Target, a bacterial coiled coil domain-containing protein: MALTRADLDKLVQDLKQRRDELRVKMSLARAEARDEWEKLEQKWEELEAKLEAKADKLEDVAEETTENLEAALELAAEELKKGYARIRAML

Starting binder, a nanobody (VHH): QVQLQESGGGLVQAGGSLRLSCAASGSISSFDAAGWYRQAPGKQREFVAISVDEDLTYAGSVKGRFTISRDNAKNTVYLQMNSLEPEDTAVYYCNVEEDFEEYWGQGTQVTVSA

Predicted complex (target, then binder):
Amino acid sequence: MALTRADLDKLVQDLKQRRDELRVKMSLARAEARDEWEKLEQKWEELEAKLEAKADKLEDVAEETTENLEAALELAAEELKKGYARIRAML
Amino acid sequence: QVQLQESGGGLVQAGGSLRLSCAASGSISSFDAAGWYRQAPGKQREFVAISVDEDLTYAGSVKGRFTISRDNAKNTVYLQMNSLEPEDTAVYYCNVEEDFEEYWGQGTQVTVSA
């Protein structure tokens, strides 16, 4: 079962908070962690783009298209969650 | 509440091997991440290894000698330690994360004699 809209919103907010916490520590991180961080920042930008696309589409799109976009959001968010767990472990 | 229990530590001669286990119990159903840290007396705790799904990462000092793995059916993570050196002597802690919650074990002592 896909996440509800409220659950997805909460996951995104939790990711934002974790991103902010980790970003503060990146100036002291070793090179391997910094390289991984830059990849995750690209994935974060992709998540933001999907969030904008979802907001733009809600008024005009079929229900099926909205579900596909939400599924893509869930996948992007899960990838970020796992990536931040790797970064946290390396710090 | 999630509880982690490490086992498998002990005394071993340099060049020897040990396998550490960390079993999770309680309300955890899976791991977003599972890993190992170690702390020698008088030093800060340092990263050893982590598994995030199929992605494995090791500290440079243990790469090629240590292998992390896990058995999701048993909610258990392992650390196979080969070619042990006296500098590997430390208390080893497992750490897991699920849904942004972090859990630590109480540690198991590994002592490597010359």
């Amino acid at each position: 079962m896909a996440l509800t809209r409220a659950d997805l919103d909460k996951l995104v907010q939790d990711l934002k908070q974790r991103r902010d916490e980790l970003r503060v520590k990146m100036s002291l991180a070793r090179a391997e962690a910094r390289d991984e961080w830059e990849k995750l920042e690209q994935k974060w930008e992709e998540l933001e783009a999907k969030l904008e696309a979802k907001a733009d589409k809600l008024e005009d799109v079929a229900e099926e298209t909205t579900e596909n976009l939400e599924a893509a959001l869930e996948l992007a968010a899960e990838e970020l969650k796992k990536g931040y767990a790797r970064i946290r472990a390396m710090l | 509440q999630v509880q982690l229990q490490e086992s498998g530590g002990g005394l071993v001669q340099a060049g020897g091997s040990l396998r550490l286990s960390c079993a999770a119990s309680g309300s955890i159903s899976s791991f977003d991440a599972a890993g190992w840290y170690r702390q020698a007396p008088g030093k800060q705790r340092e990263f050893v290894a982590i598994s995030v799904d199929e992605d494995l990462t090791y500290a440079g000092s243990v790469k090629g000698r240590f292998t992390i793995s896990r058995d999701n059916a048993k909610n258990t993570v392992y650390l196979q330690m080969n070619s042990l050196e006296p500098e590997d002597t430390a208390v080893y802690y497992c750490n897991v994360e699920e849904d942004f919650e972090e859990y630590w074990g109480q540690g198991t002592q590994v002592t490597v004699s010359a």

The site is mostly helical and rich in positive charge. Target residues K81, K82, R86 and R88 surround the small side chains of A85 and A89, while L11, D14, L15 and R18 form a neighboring patch. The starting nanobody meets the positive charges with acidic residues from all three CDR loops and sets its F100 against that patch. Residues are numbered sequentially along each chain, not by an antibody scheme.

All structures and outcomes here are computed predictions, plausible but untested by experiment. Each step makes one mutation in the working design, the best binder so far.

## Step 1: V52S

What happens when V52 in the binder's CDR2 becomes a small, polar serine?

Result: Predicted affinity increases greatly. Valine lay against target K82 and R86; serine keeps the R86 contact and adds a hydrogen bond to it, which probably suits these charged surroundings better. Binder D32, A33 and F47 also gain contacts with target K82, A85 and R30, respectively. V52S enters the working design.

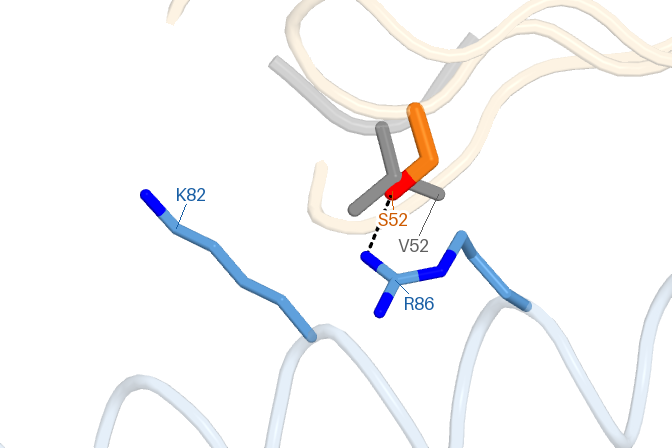
V52S, with the old side chain in gray, the new one in orange, and target K82 and R86 in blue. In every panel, a dashed line is a polar contact in that particular model; the description keeps to bonds found in a majority of the models.

## Step 2: F100N

How does the binder respond to asparagine in place of the CDR3 ring at F100?

Result: Computed binding goes down sharply. Phenylalanine touched target L11, D14, L15, R18 and K81, whereas asparagine reaches only R18, with a hydrogen bond. New contacts elsewhere with target M90 and E32 apparently cannot replace the lost hydrophobic packing. F100 stays.

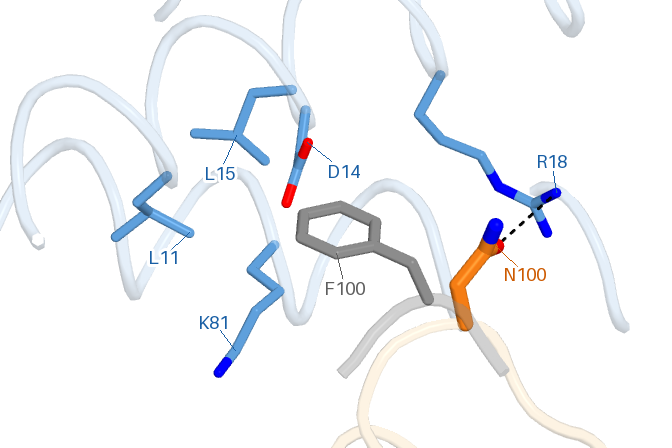
F100N beside target L11, D14, L15, R18 and K81.

## Step 3: S52R

What does a long, positive arginine do at binder position 52?

Result: Predicted affinity decreases greatly. Serine hydrogen-bonded to target R86, but the arginine variant cannot be placed reliably on the target. Crowding and repulsion near target K82 and R86 are likely causes.

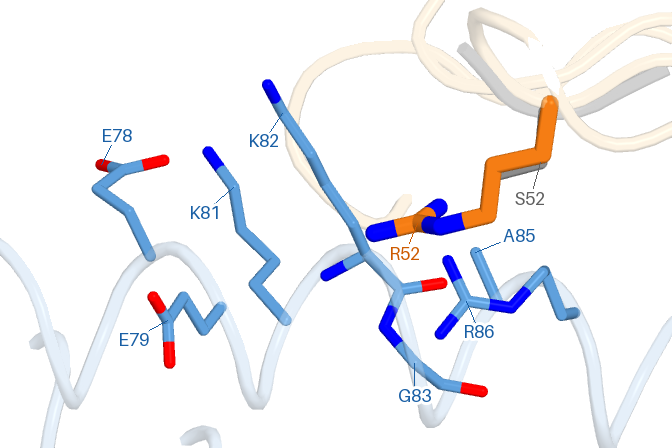
S52R laid onto the earlier design's pose, near target K81, K82, A85 and R86.

## Step 4: F100S

What if the binder's F100 becomes serine?

Result: There is a large drop in computed binding. The model finds no dependable arrangement for the complex, so the new contacts are unknown. Serine is presumably too small and polar to cover target L11 and L15 as the ring does.

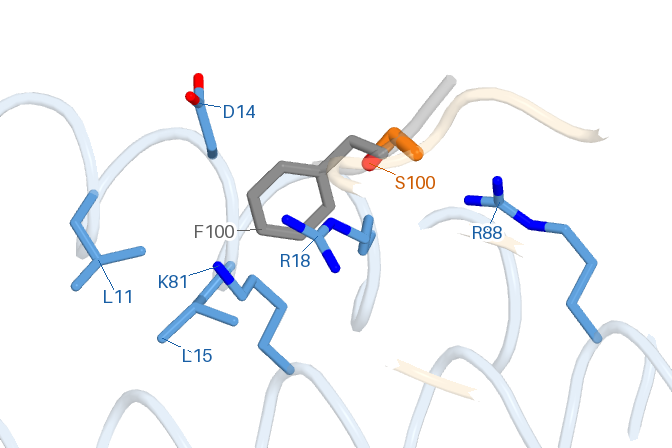
F100S with target L11, D14, L15, R18, K81 and R88.

## Step 5: I50E

How does a negative charge fare when glutamate replaces I50 in CDR2?

Result: Predicted affinity decreases steeply, and the binding geometry becomes uncertain. Isoleucine rested on target A89 and M90. Although the wider site is positive, this spot is nonpolar, and burying a carboxylate here is probably costly.

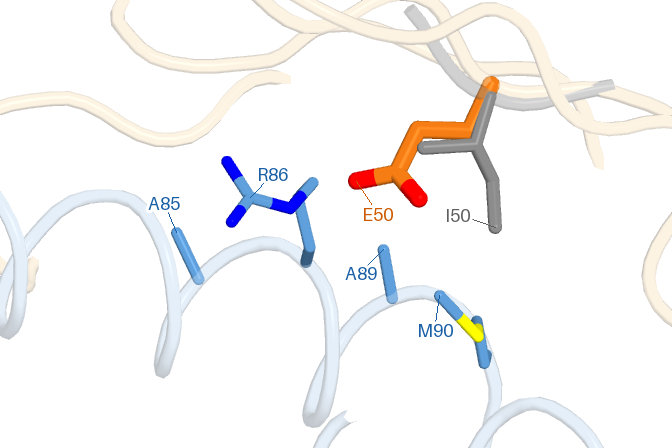
I50E overlaid on the earlier design's pose, with target A85, R86, A89 and M90.

## Step 6: E102Y

What follows from exchanging the acidic E102 of CDR3 for tyrosine?

Result: Computed binding goes down. Both side chains lie against target R88, but only glutamate forms a salt bridge with it. That charge pair seems to be worth more than the contact gained between binder F47 and target M90, and E102 remains.

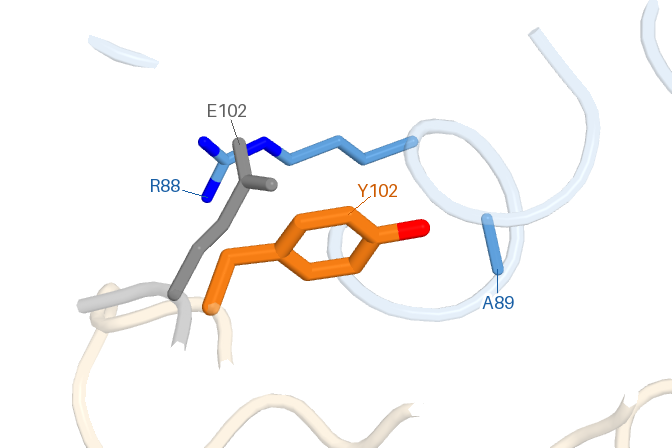
E102Y next to target R88 and A89.

## Step 7: D99G

Glycine has no side chain, so what does it do in place of D99 in CDR3?

Result: Predicted affinity decreases by a wide margin, with no trustworthy pose to inspect. The mutation removes the group that formed a salt bridge with target K81. Glycine may also loosen the loop that presents the binder's F100.

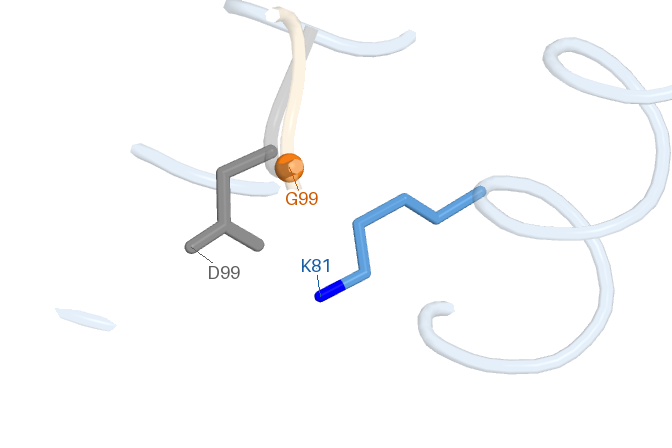
D99G and target K81.

## Step 8: D32Y

Over in CDR1, what is the effect of turning D32 into tyrosine?

Result: Computed binding goes far down. Aspartate sat against target K81 and K82, while the variant has no well-defined placement. A bulky, neutral ring may fit beside these lysines less well than an acid does.

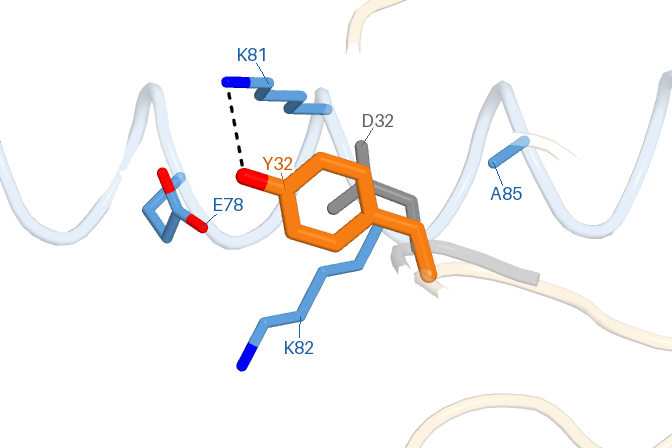
D32Y among target E78, K81, K82 and A85.

## Step 9: T57D

What comes of putting aspartate at T57 in CDR2?

Result: Predicted affinity decreases. Threonine only grazed target M90. Aspartate makes a salt bridge with target R30, but the hydrogen bond from binder S52 to target R86 disappears. That loss may contribute, as may the cost of stripping water from the new charge. An added salt bridge does not guarantee a better design.

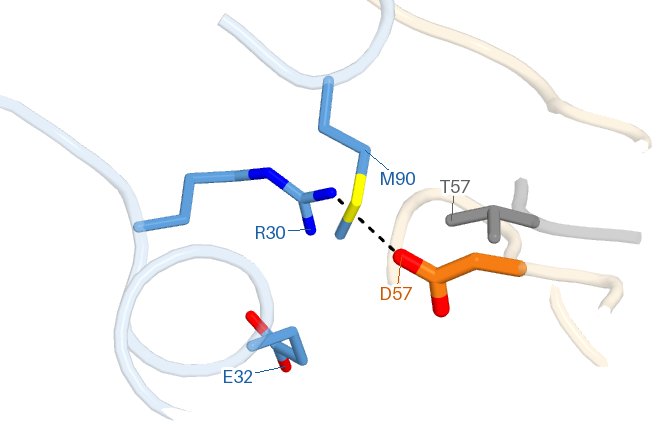
T57D with target R30, E32 and M90.

## Step 10: D32E

Does it matter if the binder's D32 grows by one carbon, to glutamate?

Result: Computed binding is essentially unchanged. Glutamate keeps the contacts with target K81 and K82 and forms a salt bridge with K81. Either acid appears to suit the position, and the working design retains D32.

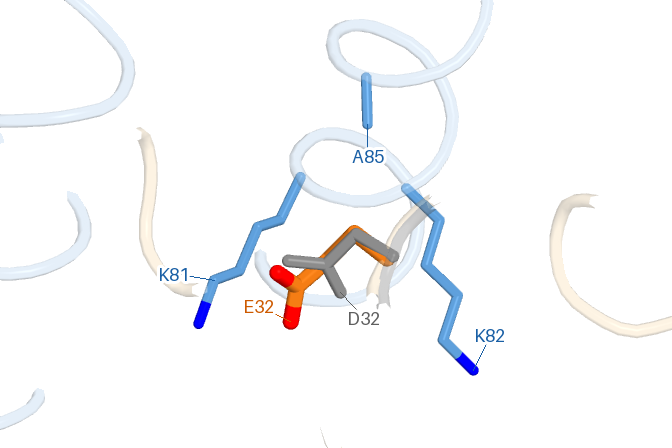
D32E beside target K81, K82 and A85.

## Step 11: D53Y

How does tyrosine compare with aspartate at position 53 of CDR2?

Result: Predicted affinity stays about level. Tyrosine still leans on target K82 but gives up the salt bridge. Binder D32 loses its packing against target K81 and K82, and binder S52 its hydrogen bond to R86, while binder F47 gains target M90. The contacts do not readily explain why these losses cost so little. D53 is kept.

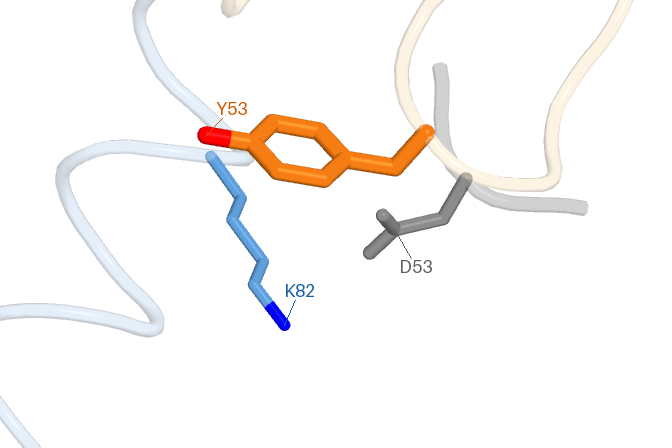
D53Y and target K82.

## Step 12: D32R

What happens when arginine reverses the charge of the binder's D32?

Result: A large decrease in predicted affinity follows, and the model settles on no convincing complex. Arginine would bring bulk and positive charge to where aspartate touched target K81 and K82. Taken with the tyrosine and glutamate variants, this suggests a preference for an acid.

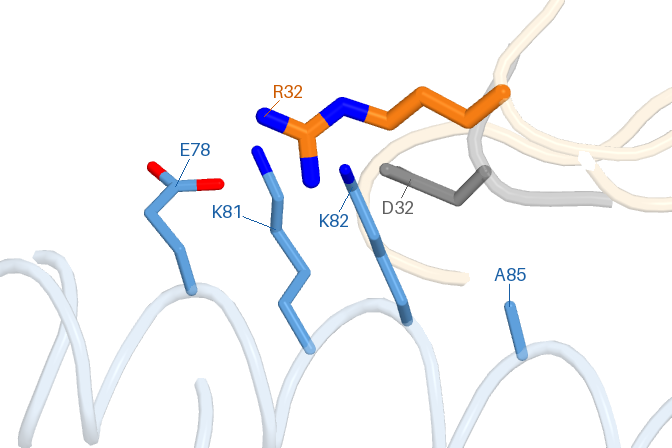
D32R set onto the earlier design's pose, near target E78, K81, K82 and A85.

## Step 13: D99Y

What if D99 in CDR3 becomes tyrosine?

Result: Computed binding goes up. The salt bridge to target K81 is gone, but the ring packs against target L11, D14 and K81, and the tyrosine hydrogen-bonds to D14. Binder F47 and T57 also gain contact with target M90. Compared with glycine, this suggests that the charge is dispensable when other interactions replace it. D99Y joins V52S in the working design.

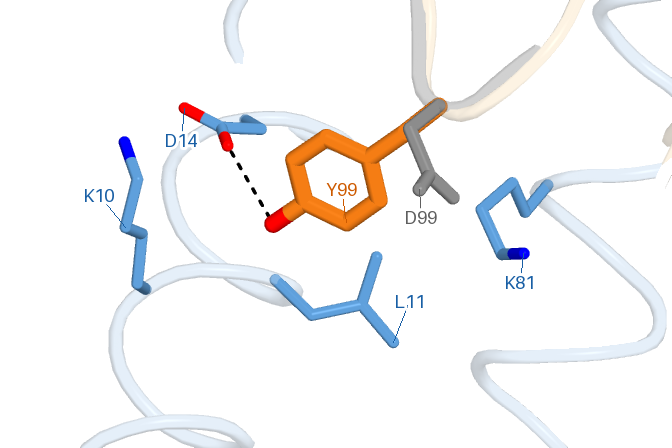
D99Y with target K10, L11, D14 and K81.

## Step 14: D53Q

How does a neutral amide, glutamine, behave in place of the binder's D53?

Result: Predicted affinity decreases sharply, and no reliable pose emerges. Losing the salt bridge to target K82 cannot be the whole explanation, since tyrosine lost it without penalty. The ring may have compensated in a way glutamine cannot, though it was tried before the binder carried D99Y.

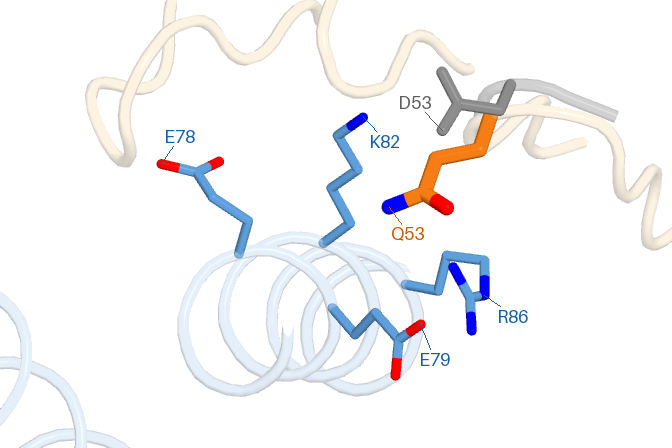
D53Q laid onto the earlier design's pose, with target E78, E79, K82 and R86.

## Step 15: D53R

And what does arginine do at the same binder position?

Result: Computed binding goes down heavily, leaving the variant's placement unresolved. Aspartate paired with target K82, which arginine would probably repel. D53 stays in the working design.

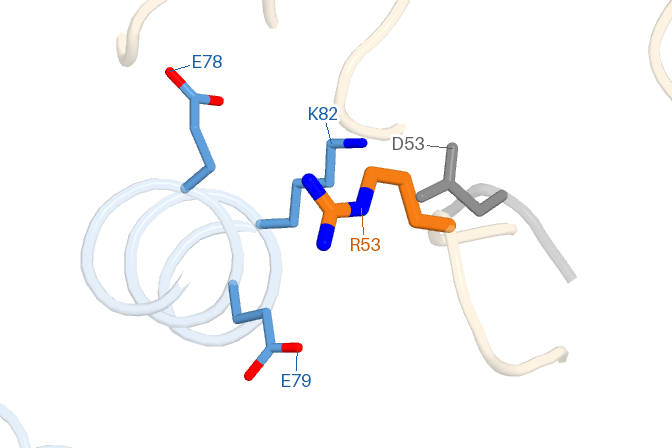
D53R overlaid on the earlier design's pose, beside target E78, E79 and K82.

## Step 16: F100L

Leucine is hydrophobic but not aromatic, so how does it compare with the binder's F100?

Result: Predicted affinity decreases. Leucine touches target D14 and R18 but lacks the ring's contacts with L11, L15 and K81, and the backbone hydrogen bond to R18 is lost. Packing also lapses between binder Y99 and target D14, and between binder T57 and target M90. Hydrophobic character seems insufficient without the ring's reach.

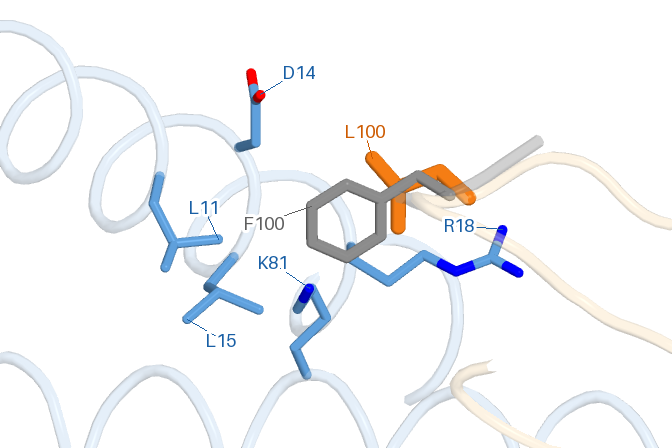
F100L among target L11, D14, L15, R18 and K81.

## Step 17: F100I

What about isoleucine, which branches closer to the backbone, at binder position 100?

Result: Computed binding goes down greatly. The complex is too uncertain for its contacts to be read. Isoleucine's shape may be even less able than leucine's to follow the flat ring across the patch around target L11 and L15, and F100 remains.

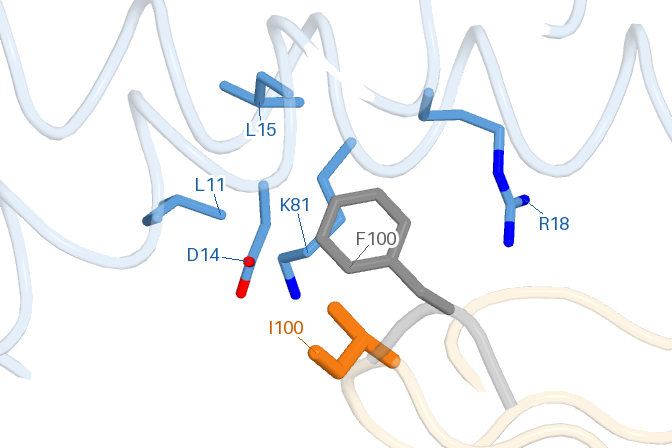
F100I set onto the earlier design's pose, with target L11, D14, L15, R18 and K81.

## Step 18: I50V

What is the effect of shortening I50 in CDR2 by one carbon, to valine?

Result: Predicted affinity increases. In the working design isoleucine touched target A89; valine touches both A89 and R86, and binder S52 gains a hydrogen bond to the backbone of target K82. A smaller side chain that is still nonpolar probably lets CDR2 settle closer to the helix. I50V is carried forward.

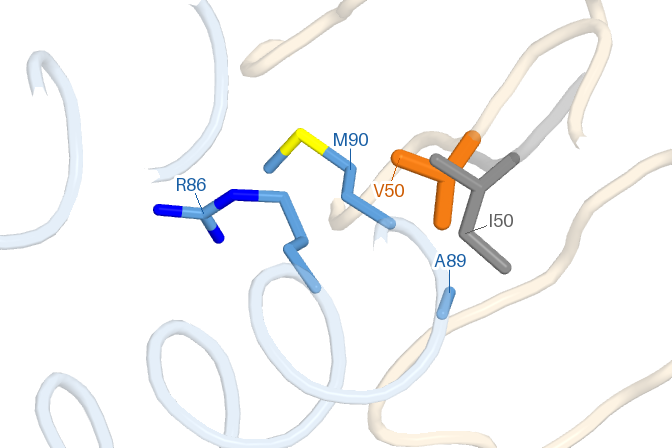
I50V beside target R86, A89 and M90.

## The final design and what the target wants

The best design overall combines I50V, V52S and D99Y: QVQLQESGGGLVQAGGSLRLSCAASGSISSFDAAGWYRQAPGKQREFVAVSSDEDLTYAGSVKGRFTISRDNAKNTVYLQMNSLEPEDTAVYYCNVEEYFEEYWGQGTQVTVSA

Its predicted affinity is far higher than that of the starting nanobody, and its interface is modelled with confidence.

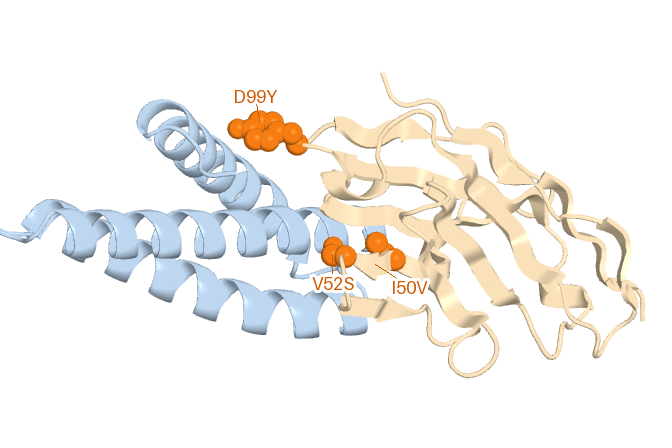
The whole final complex, with the target in pale blue, the binder in pale orange, and the side chains changed by I50V, V52S and D99Y as orange spheres.

The predictions favor aromatic rings in CDR3 over the patch formed by target L11, D14, L15, R18 and K81. Binder F100 outperforms every replacement tried, polar or aliphatic, and Y99 adds packing and a hydrogen bond beside it. Against the helix running from target K82 to A89, they favor compact CDR2 residues: a nonpolar valine at 50 and a hydrogen-bonding serine at 52.

Around these contacts, the predictions favor acids facing the target's positive charges. That means aspartate or glutamate at binder position 32 near target K81, glutamate at 102 for target R88, and aspartate at 53 for target K82, although tyrosine at 53 does about as well in the one background tested. Binder D55 and E97 also form salt bridges, and framework Y37 hydrogen-bonds to the backbone of target A89, but no step tests their importance.

The changes to avoid, according to the model, are arginine at binder positions 32, 52 or 53, tyrosine at 32 or 102, glutamine at 53, glycine at 99, and loss of the ring at 100. Acids also need the right setting: even on this positive surface, adding one at binder position 50 or 57 lowers predicted affinity.